# Shaping a minibinder for an actinomycete response regulatory domain

A tryptophan, with a second one a helical turn away, is the landmark of this site on a response regulatory domain-containing protein from Actinomycetes. Beside the pair, a glycine-rich stretch runs into a helix bearing charged side chains.

Target sequence: MYIGPSALDVTDRLGMERSRERHESDANRFSADPNPQRPERFGRSIRLVTASLRILVYSSNINTRTDVTSAIGPHPTPLLPTFEYIEVASRPMVVHHLDAGGIDLAILDGEAAPAGGMGVAKELKDEISNCPPLVVLMGRPDDAWLADWSGAEAAVPHPIDPFVLTRAVVDLLRN

Starting binder: MSSEEVRRLLRSFRRLIESYERGPGGRNPPSLEEVERVMREFRRNADLLPKSTANEIEYALRYYRRRLQ

Folding the sequences together gives this model.
């Protein structure tokens, strides 16, 4: 089971969120960083629009990251490109990748420590311009209100059900 | 008994969230002192909650305290 962004207590709170000053920080993502803007001199791959989708997976627990990537797999549907997983174990690395850009969706583990994935999601929604869709993993279904608070577009409870998680991710990537 | 205490604790936290998130139109946004009071009450009772839930609430309270400073 996953929880989408509609119907719950969320609507009362989401309508009141107006903090958008963080937009200015993102404008600097197009400055002279050699990785994303220089196809002519790069030792890096040129990323095509139809190449892989980059899915960030955040948990301090490697078993959780493995459970997530195994549940979805490298190509869950022929209707999307293949997935490239970027696994991170800490909040600073989540922020680093989202600031750099090129992440199509992030999965954030609510059981992660010391920074839980729902708190990280809240911070990202408040501070990252053009934040990609976020999926949070709940430690238990009764934490749905925390997932709603986080602003994540979907919430999936532990233990990971491959169908539930894959559906939530695919739906967000297809709109 | 402990179920009621948990519900009371969560109501305090939810009221704080509502006050903060409704802030631009709110007549009475939370003060730093109110956030710190709720944080102390929560820390005294955090063992009544599942570990990951308690961790997320602690993070949220610190997030709001930081933004009010």
């Amino acid at each position: 089971m996953y929880i989408g962004p509609s119907a719950l207590d969320v609507t009362d709170r989401l309508g009141m969120e107006r903090s958008r000053e963080r937009h200015e920080s993102d404008a600097n993502r197009f400055s002279a960083d050699p990785n994303p803007q220089r196809p002519e001199r790069f030792g890096r791959s040129i990323r095509l629009v139809t190449a892989s989708l980059r899915i960030l997976v955040y948990s301090s627990n490697i078993n959780t990251r493995t459970d997530v990537t195994s549940a979805i797999g490298p190509h869950p549907t022929p209707l999307l490109p293949t997935f490239e997983y970027i696994e991170v174990a800490s909040r600073p690395m989540v922020v680093h990748h989202l600031d750099a850009g090129g992440i199509d969706l992030a999965i954030l583990d609510g059981e992660a420590a010391p920074a839980g994935g729902m708190g990280v999601a809240k911070e990202l929604k408040d501070e990252i311009s053009n934040c990609p869709p976020l999926v949070v993993l709940m430690g238990r279904p009764d934490d749905a209100w925390l997932a709603d608070w986080s602003g994540a577009e979907a919430a999936v409870p532990h233990p990971i059900d491959p169908f539930v998680l894959t559906r939530a991710v695919v739906d967000l990537l297809r709109n | 008994m402990s179920s009621e205490e948990v519900r009371r604790l969560l109501r305090s936290f939810r009221r704080l969230i509502e006050s903060y998130e409704r802030g631009p139109g709110g007549r009475n946004p939370p003060s730093l002192e109110e956030v710190e009071r709720v944080m102390r009450e929560f820390r005294r009772n955090a063992d009544l909650l599942p570990k990951s839930t308690a961790n997320e609430i602690e993070y949220a309270l610190r997030y709001y305290r930081r933004r009010l400073q």

Every structure and outcome here is computed, and none has been checked by experiment. The binder has 69 residues, so any higher residue number belongs to the target.

At the start, the binder's first helix rests on target Trp145 and Trp149. Its third helix runs from target Arg140 and Asp143, across the glycine-rich stretch, to Glu123, Asp126 and Glu127.

## Mutant 1

Against the starting design, p.Arg14Gln/p.Asn28Pro/p.Tyr63Leu is predicted to give a better binder. Binder Tyr63 lies against target Lys122, Glu123 and Asp126 and hydrogen-bonds to the last, whereas leucine only grazes Lys122 and Glu123. Salt bridges appear from binder Arg66 to Glu123 and from Arg67 to Asp126, perhaps outweighing that loss. Gln14 stays on Trp145, and position 28 makes no lasting contact. All three mutations carry forward.

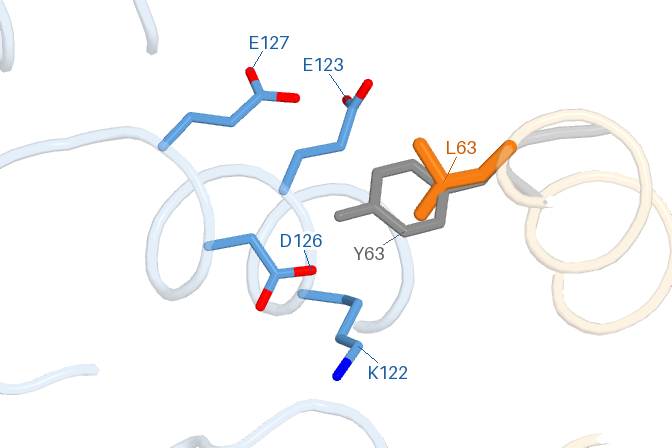
Binder p.Tyr63Leu, with the old side chain gray, the new one orange, and target Lys122, Glu123, Asp126 and Glu127 blue. Throughout, dashed lines are the polar contacts of just the one model drawn; some don't hold up in repeat predictions, and the text doesn't count them.

## Mutant 2

The p.Arg11Ala/p.Glu56Asn/p.Tyr59Val mutant is predicted to perform better than the best design so far. Binder Asn56 keeps glutamate's hydrogen bonds to the target backbone at Gly117, Met118 and Gly119, and adds Gly110. An amide can both donate and accept hydrogen bonds, which may suit this exposed backbone.

Val59 gives up tyrosine's bonds to Arg91 and Glu123 and sits on Ala115 and Gly119. Nearby, binder Asn55 trades its hydrogen bond to Pro114 for packing there and a backbone-to-backbone bond with Gly116. Position 11 is off the interface. All three mutations are kept.

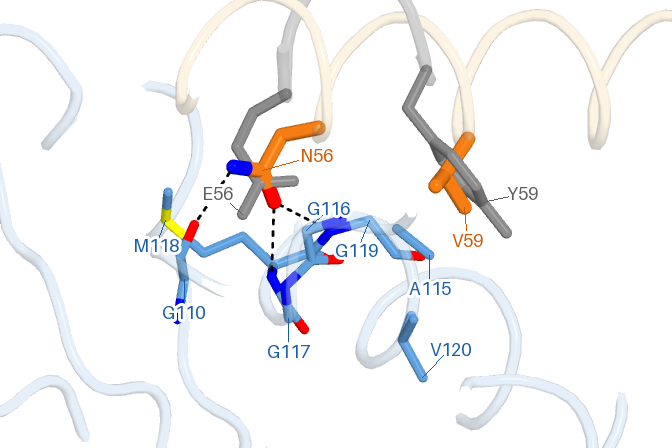
Binder p.Glu56Asn/p.Tyr59Val beside target Gly110 and Ala115 through Val120.

## Mutant 3

In the model, p.Ile17Arg/p.Asn56Leu/p.Arg67His leaves the binder's hold far looser than that of the best design so far. No reliable placement emerges, so only the old contacts offer clues. Leucine cannot make Asn56's side-chain hydrogen bonds, arginine puts a charge where Ile17 meets target Trp149, and histidine is unlikely to keep Arg67's salt bridge to Asp126. Any of these could contribute, and none is kept.

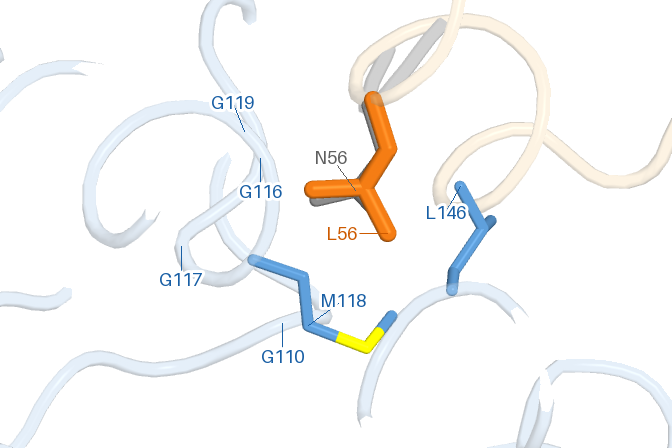
Binder p.Asn56Leu, laid onto the earlier pose, near target Gly110, Gly116 through Gly119 and Leu146.

## Mutant 4

On this prediction, p.Ile17Ala/p.Glu18Ala/p.Val59Phe/p.Leu63Phe would make binding much weaker. Binder Ala17 scarcely reaches target Trp149, and position 18 stays out of contact. Phe59 extends to Arg91 and Glu123, and Phe63 to Asp126, but binder Asn55 loses its packing on Pro114 and its backbone bond to Gly116. The added bulk may prop the helix away from that loop. The set is dropped.

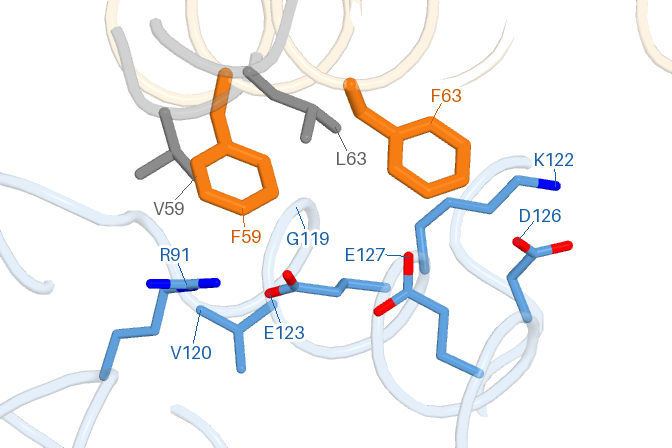
Binder p.Val59Phe/p.Leu63Phe with target Arg91, Gly119, Lys122, Glu123 and Asp126.

## Mutant 5

Against the best design so far, p.Ser52Lys/p.Tyr64Phe/p.Arg66His is predicted to give a far poorer binder. Its position on the target is uncertain, but each mutation removes a polar group that was in use. Binder Ser52 hydrogen-bonds to target Glu111, Tyr64 does so to Trp149, and Arg66 pairs with Glu123 and Glu127. Their shares cannot be separated, and all three residues stay as they were.

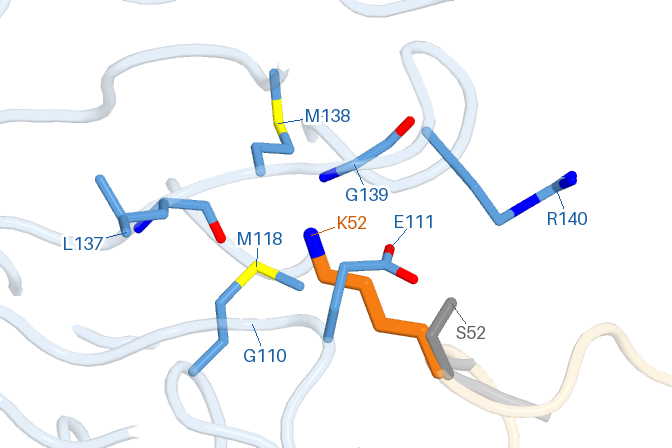
Binder p.Ser52Lys, laid onto the earlier pose, near target Glu111, Met118 and Arg140.

## Mutant 6

The p.Pro24Arg/p.Gly25Arg/p.Arg67Lys mutant is computed to outperform the best design so far. Unlike proline, binder Arg24 reaches the target and forms a salt bridge with Asp126. Position 67, previously paired with Asp126, now pairs with Glu127. The gain plausibly comes from fuller coverage of this acidic patch. Arg25 finds no steady partner but carries forward with the other two.

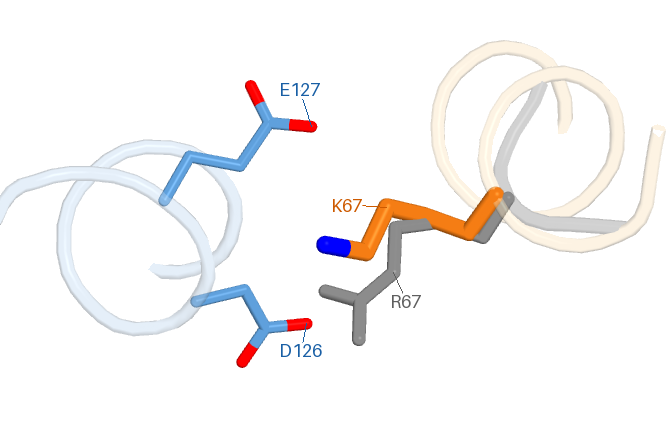
Binder p.Arg67Lys beside target Asp126 and Glu127.

## Mutant 7

With p.Arg25Gly/p.Val59Phe/p.Leu63Arg, the modelled hold is much looser than in the best design so far. Binder Arg63 gains salt bridges to target Asp126 and Glu127, and position 25 remains out of contact. However, Phe59 again comes with Asn55 parting from Pro114 and Gly116, and Asn56 loses its bond to Gly117. New charge pairs apparently do not repay a poorer fit along the backbone. Nothing is kept.

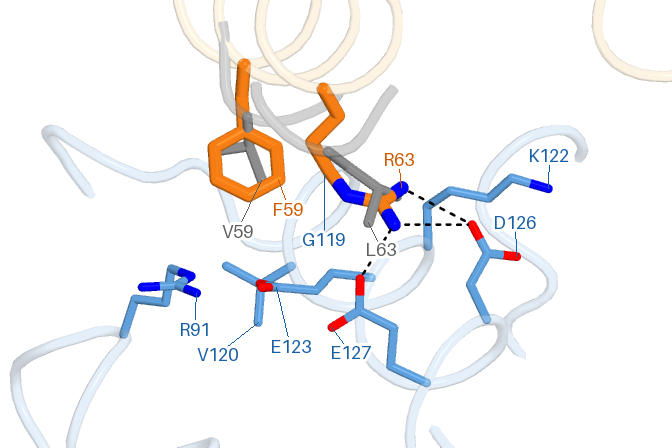
Binder p.Val59Phe/p.Leu63Arg with target Arg91, Gly119, Glu123, Asp126 and Glu127.

## Mutant 8

On this prediction, p.Ile17Ala/p.Glu18Ala/p.Leu63Phe would leave binding about the same. Binder Ala17 largely lets go of target Trp149, but Phe13 now meets that ring and may compensate. Phe63 lies along Glu123, Asp126 and Glu127. These are the mutations of mutant 4 without p.Val59Phe, which points to Phe59 as the main liability there, although the parent designs differ. The best design so far stands.

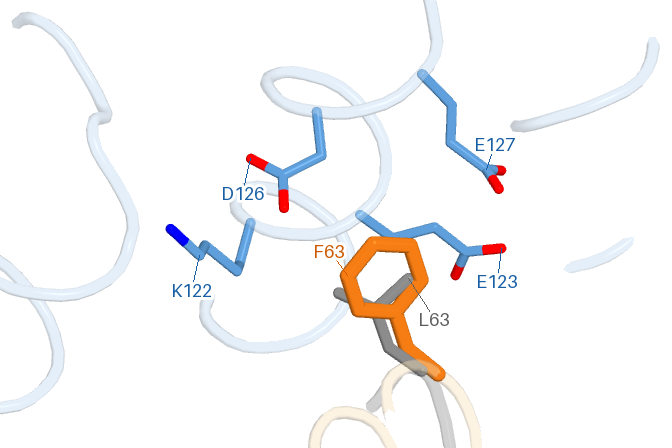
Binder p.Leu63Phe with target Lys122, Glu123, Asp126 and Glu127.

## Mutant 9

Against the best design so far, p.Ile17Tyr/p.Tyr20Arg/p.Arg66Lys is predicted to give a much poorer binder. Binder Tyr17 still rests on target Trp149, and Arg20 gains a salt bridge to Asp126. Lys66 keeps the positive charge yet loses arginine's bridges to Glu123 and Glu127. Arginine's longer reach and forked tip may matter here, though the mutation is not tested alone. The set is discarded.

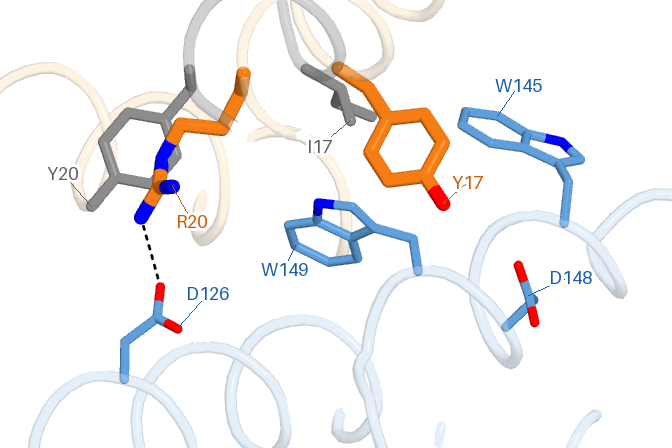
Binder p.Ile17Tyr/p.Tyr20Arg with target Asp126, Trp145, Asp148 and Trp149.

## Mutant 10

The p.Leu10Gln/p.Phe13Leu/p.Glu21Lys mutant is expected to perform far worse than the best design so far. Reversing the charge at binder position 21 removes its salt bridge to target Lys122. Leu13 still meets Trp145, and Gln10 only brushes it, as leucine does. The binder shifts, and Arg66 loses Glu127. Both the charge reversal and the missing aromatic ring are plausible causes. None of the mutations is retained.

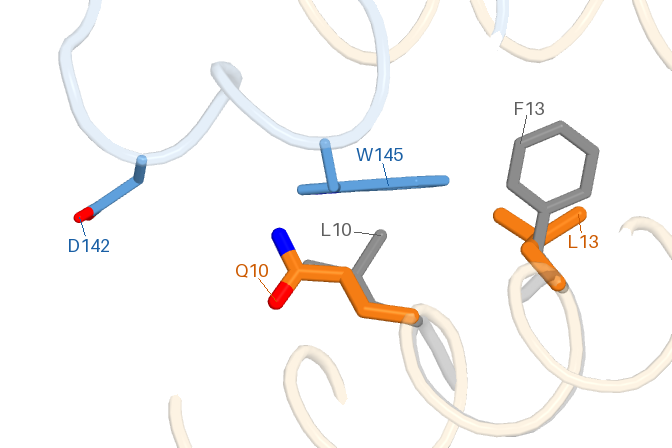
Binder p.Leu10Gln/p.Phe13Leu near target Asp142 and Trp145, with the old binder laid onto the new pose.

## Mutant 11

With p.Leu10Phe/p.Val59Ile/p.Arg66Asn, the predicted hold is far looser than in the best design so far. Binder Phe10 makes fuller contact with target Trp145, and Ile59 stays on Ala115 and Gly119 while losing Val120. The short, neutral Asn66 forfeits the bridges to Glu123 and Glu127. That loss echoes mutant 9 and seems the likeliest cause. The set is dropped.

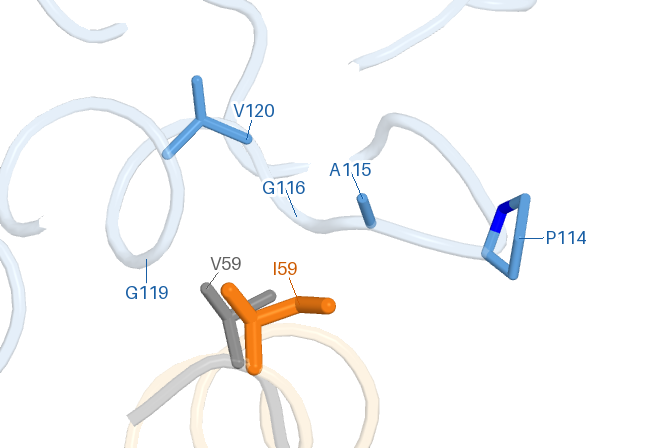
Binder p.Val59Ile near target Ala115, Gly119 and Val120, with the old binder laid onto the new pose.

## Mutant 12

As modelled, p.Pro50Gln/p.Thr53Asn/p.Asn56His/p.Leu63Tyr would make binding much weaker. Binder position 50 leaves target Arg140, and position 53 loses its hydrogen bonds to Arg140 and Asp143. His56 abandons the glycine-rich backbone for Asp143, Trp145 and Leu146, perhaps because its ring fits poorly where the amide sits. Tyr63 bonds to Asp126, but the binder shifts and Ile17, Ser52 and Asn55 all lose packing. Nothing carries forward.

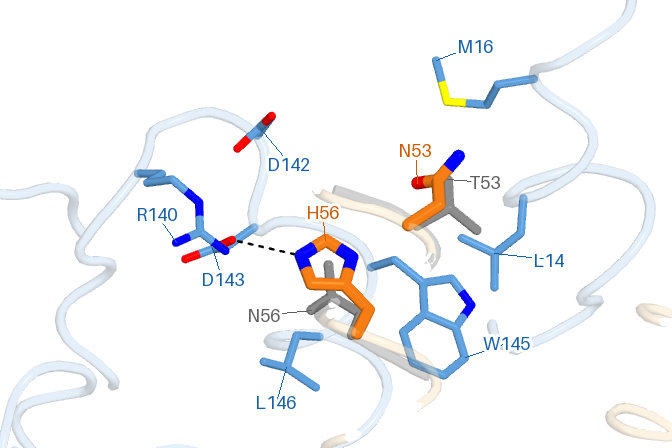
Binder p.Thr53Asn/p.Asn56His near target Arg140, Asp143, Trp145 and Leu146, with the old binder laid onto the new pose.

## Mutant 13

Against the best design so far, p.Glu4Pro/p.Arg7Gln/p.Glu18Ala/p.Ala60Gly is predicted to give a better binder. Of these binder positions only 60 touches the target, and glycine keeps little of alanine's contact with Trp149. Meanwhile Phe13 gains contact with Trp149, and Ile57 with Trp145. Removing a methyl group may let these side chains settle around the tryptophans, though the other mutations could also contribute. All four are kept.

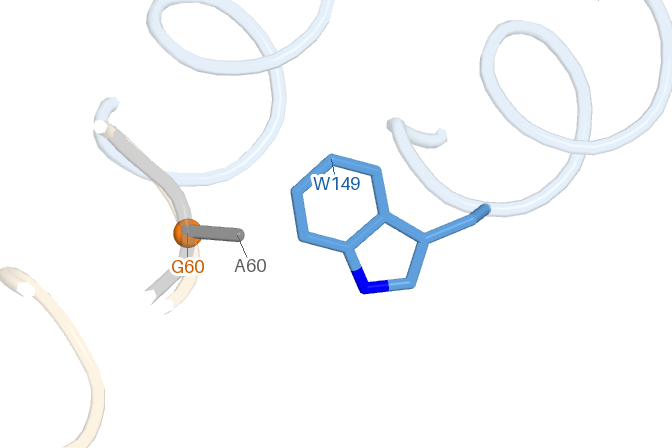
Binder p.Ala60Gly beside target Trp149.

## Mutant 14

The p.Phe13Asn/p.Tyr20Arg/p.Thr53Val/p.Arg66Lys mutant is predicted to fare far worse than the best design so far. The complex is too uncertain to read new contacts from. Binder Asn13 replaces the ring covering both target tryptophans with a small polar group, Val53 lacks a hydroxyl to bond with Asp143, and the other two mutations repeat part of mutant 9. Several losses probably combine, and the set is discarded.

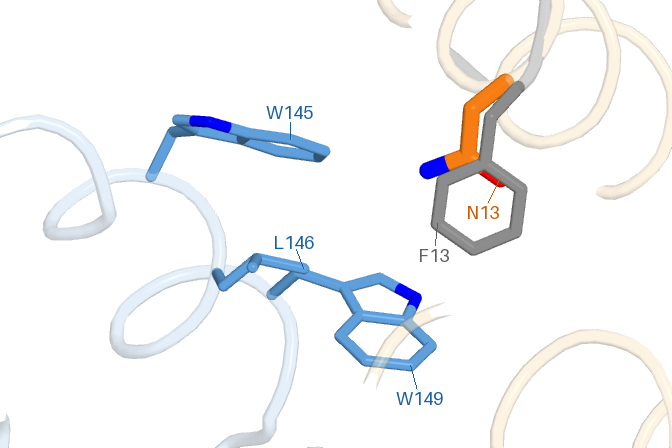
Binder p.Phe13Asn, laid onto the earlier pose, near target Trp145, Leu146 and Trp149.

## Mutant 15

With p.Gln14Arg/p.Val59Phe/p.Leu63Arg, the computed hold is looser than in the best design so far. Binder Arg14 stays on target Trp145, Phe59 spreads to Arg91, Val120 and Glu123, and Arg63 pairs with Asp126 and Glu127. Yet the binder moves, Ser52 loses its bond to Glu111, and Asn55 again parts from Pro114 and Gly116, consistent with crowding at position 59. The mutations are not kept.

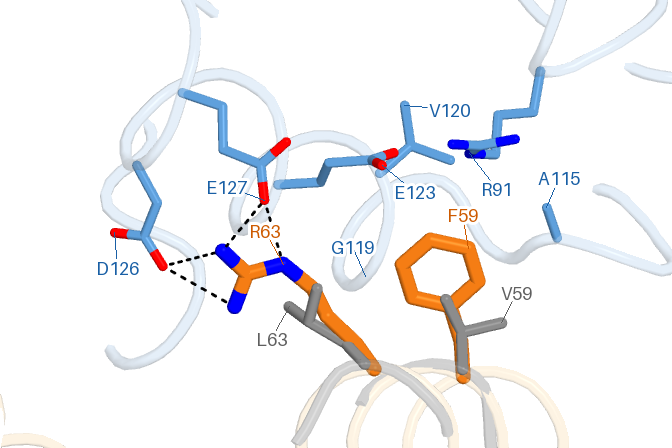
Binder p.Val59Phe/p.Leu63Arg near target Arg91, Ala115, Glu123, Asp126 and Glu127, with the old binder laid onto the new pose.

## Mutant 16

On this prediction, p.Asn56Gln/p.Val59Tyr/p.Leu63Tyr would make binding far weaker. The restored binder tyrosines form hydrogen bonds, Tyr59 to target Arg91 and Glu123, and Tyr63 to Asp126 and Glu127. The longer Gln56 keeps most backbone bonds but misses Gly117. Asn55 loses its Pro114 and Gly116 contacts, and Arg66 its bridge to Glu127. Larger side chains again seem to spoil the close fit, and none is retained.

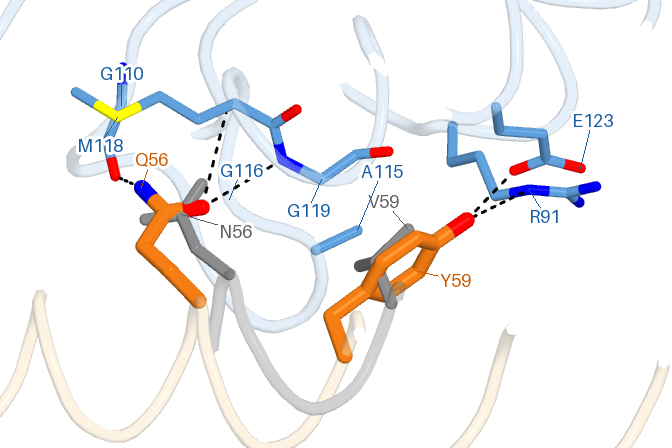
Binder p.Asn56Gln/p.Val59Tyr with target Arg91, Gly110, Met118, Gly119 and Glu123.

## Mutant 17

Against the best design so far, p.Leu10Pro/p.Ser52Asp/p.Asn56Phe is predicted to give a far poorer binder. No dependable binding position results. By inference, binder Phe56 brings bulk without hydrogen bonds to the glycine-rich stretch, Asp52 may repel target Glu111, and Pro10 may disrupt the first helix. The set is dropped.

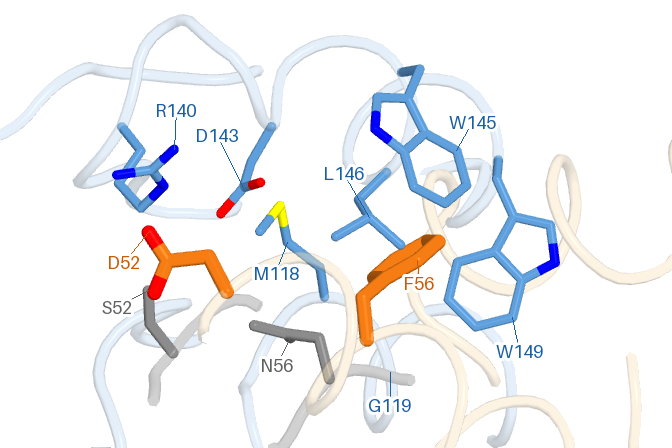
Binder p.Ser52Asp/p.Asn56Phe, laid onto the earlier pose, near target Met118, Arg140, Asp143 and Leu146.

## The resulting design

Mutant 13, which also carries the mutations of mutants 1, 2 and 6, is the best overall. It is predicted to bind far better than the start, with a confidently modelled interface.

Final binder: MSSPEVQRLLASFQRLIASYERGRRGRPPPSLEEVERVMREFRRNADLLPKSTANNIEVGLRLYRRKLQ

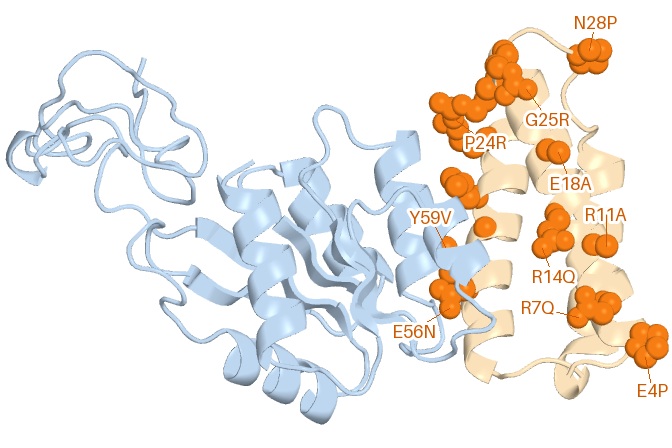
The final complex, with the target pale blue, the binder pale orange and side chains that differ from the start as orange spheres.

## What this target wants from a binder

Because the mutations come in groups, these preferences are inferences. At the center, the predictions favor a close approach to the target's glycine-rich backbone. Binder Asn56 supplies a short amide for hydrogen bonding, and a compact Val59 appears to let Asn55 meet Pro114 and Gly116. Ser52 and Thr53 add small hydroxyl side chains facing Glu111 and Asp143.

Over target Trp145 and Trp149, the predictions favor an aromatic Phe13, a nonpolar Ile57, a hydrogen-bonding Tyr64 and little bulk at position 60. Along the charged helix, they favor opposite charges: binder Glu21 for Lys122, Arg24 for Asp126, Lys67 for Glu127, and Arg66 spanning Glu123 and Glu127. Binder Ile17 and Leu63 look more forgiving, accepting alanine and phenylalanine together.

The predictions argue against aromatic rings at binder position 59, nonpolar or larger replacements for Asn56, and giving up Phe13, Glu21 or Arg66. Extra side-chain contacts repeatedly fail to improve predicted binding when they cost the fit against the target's backbone.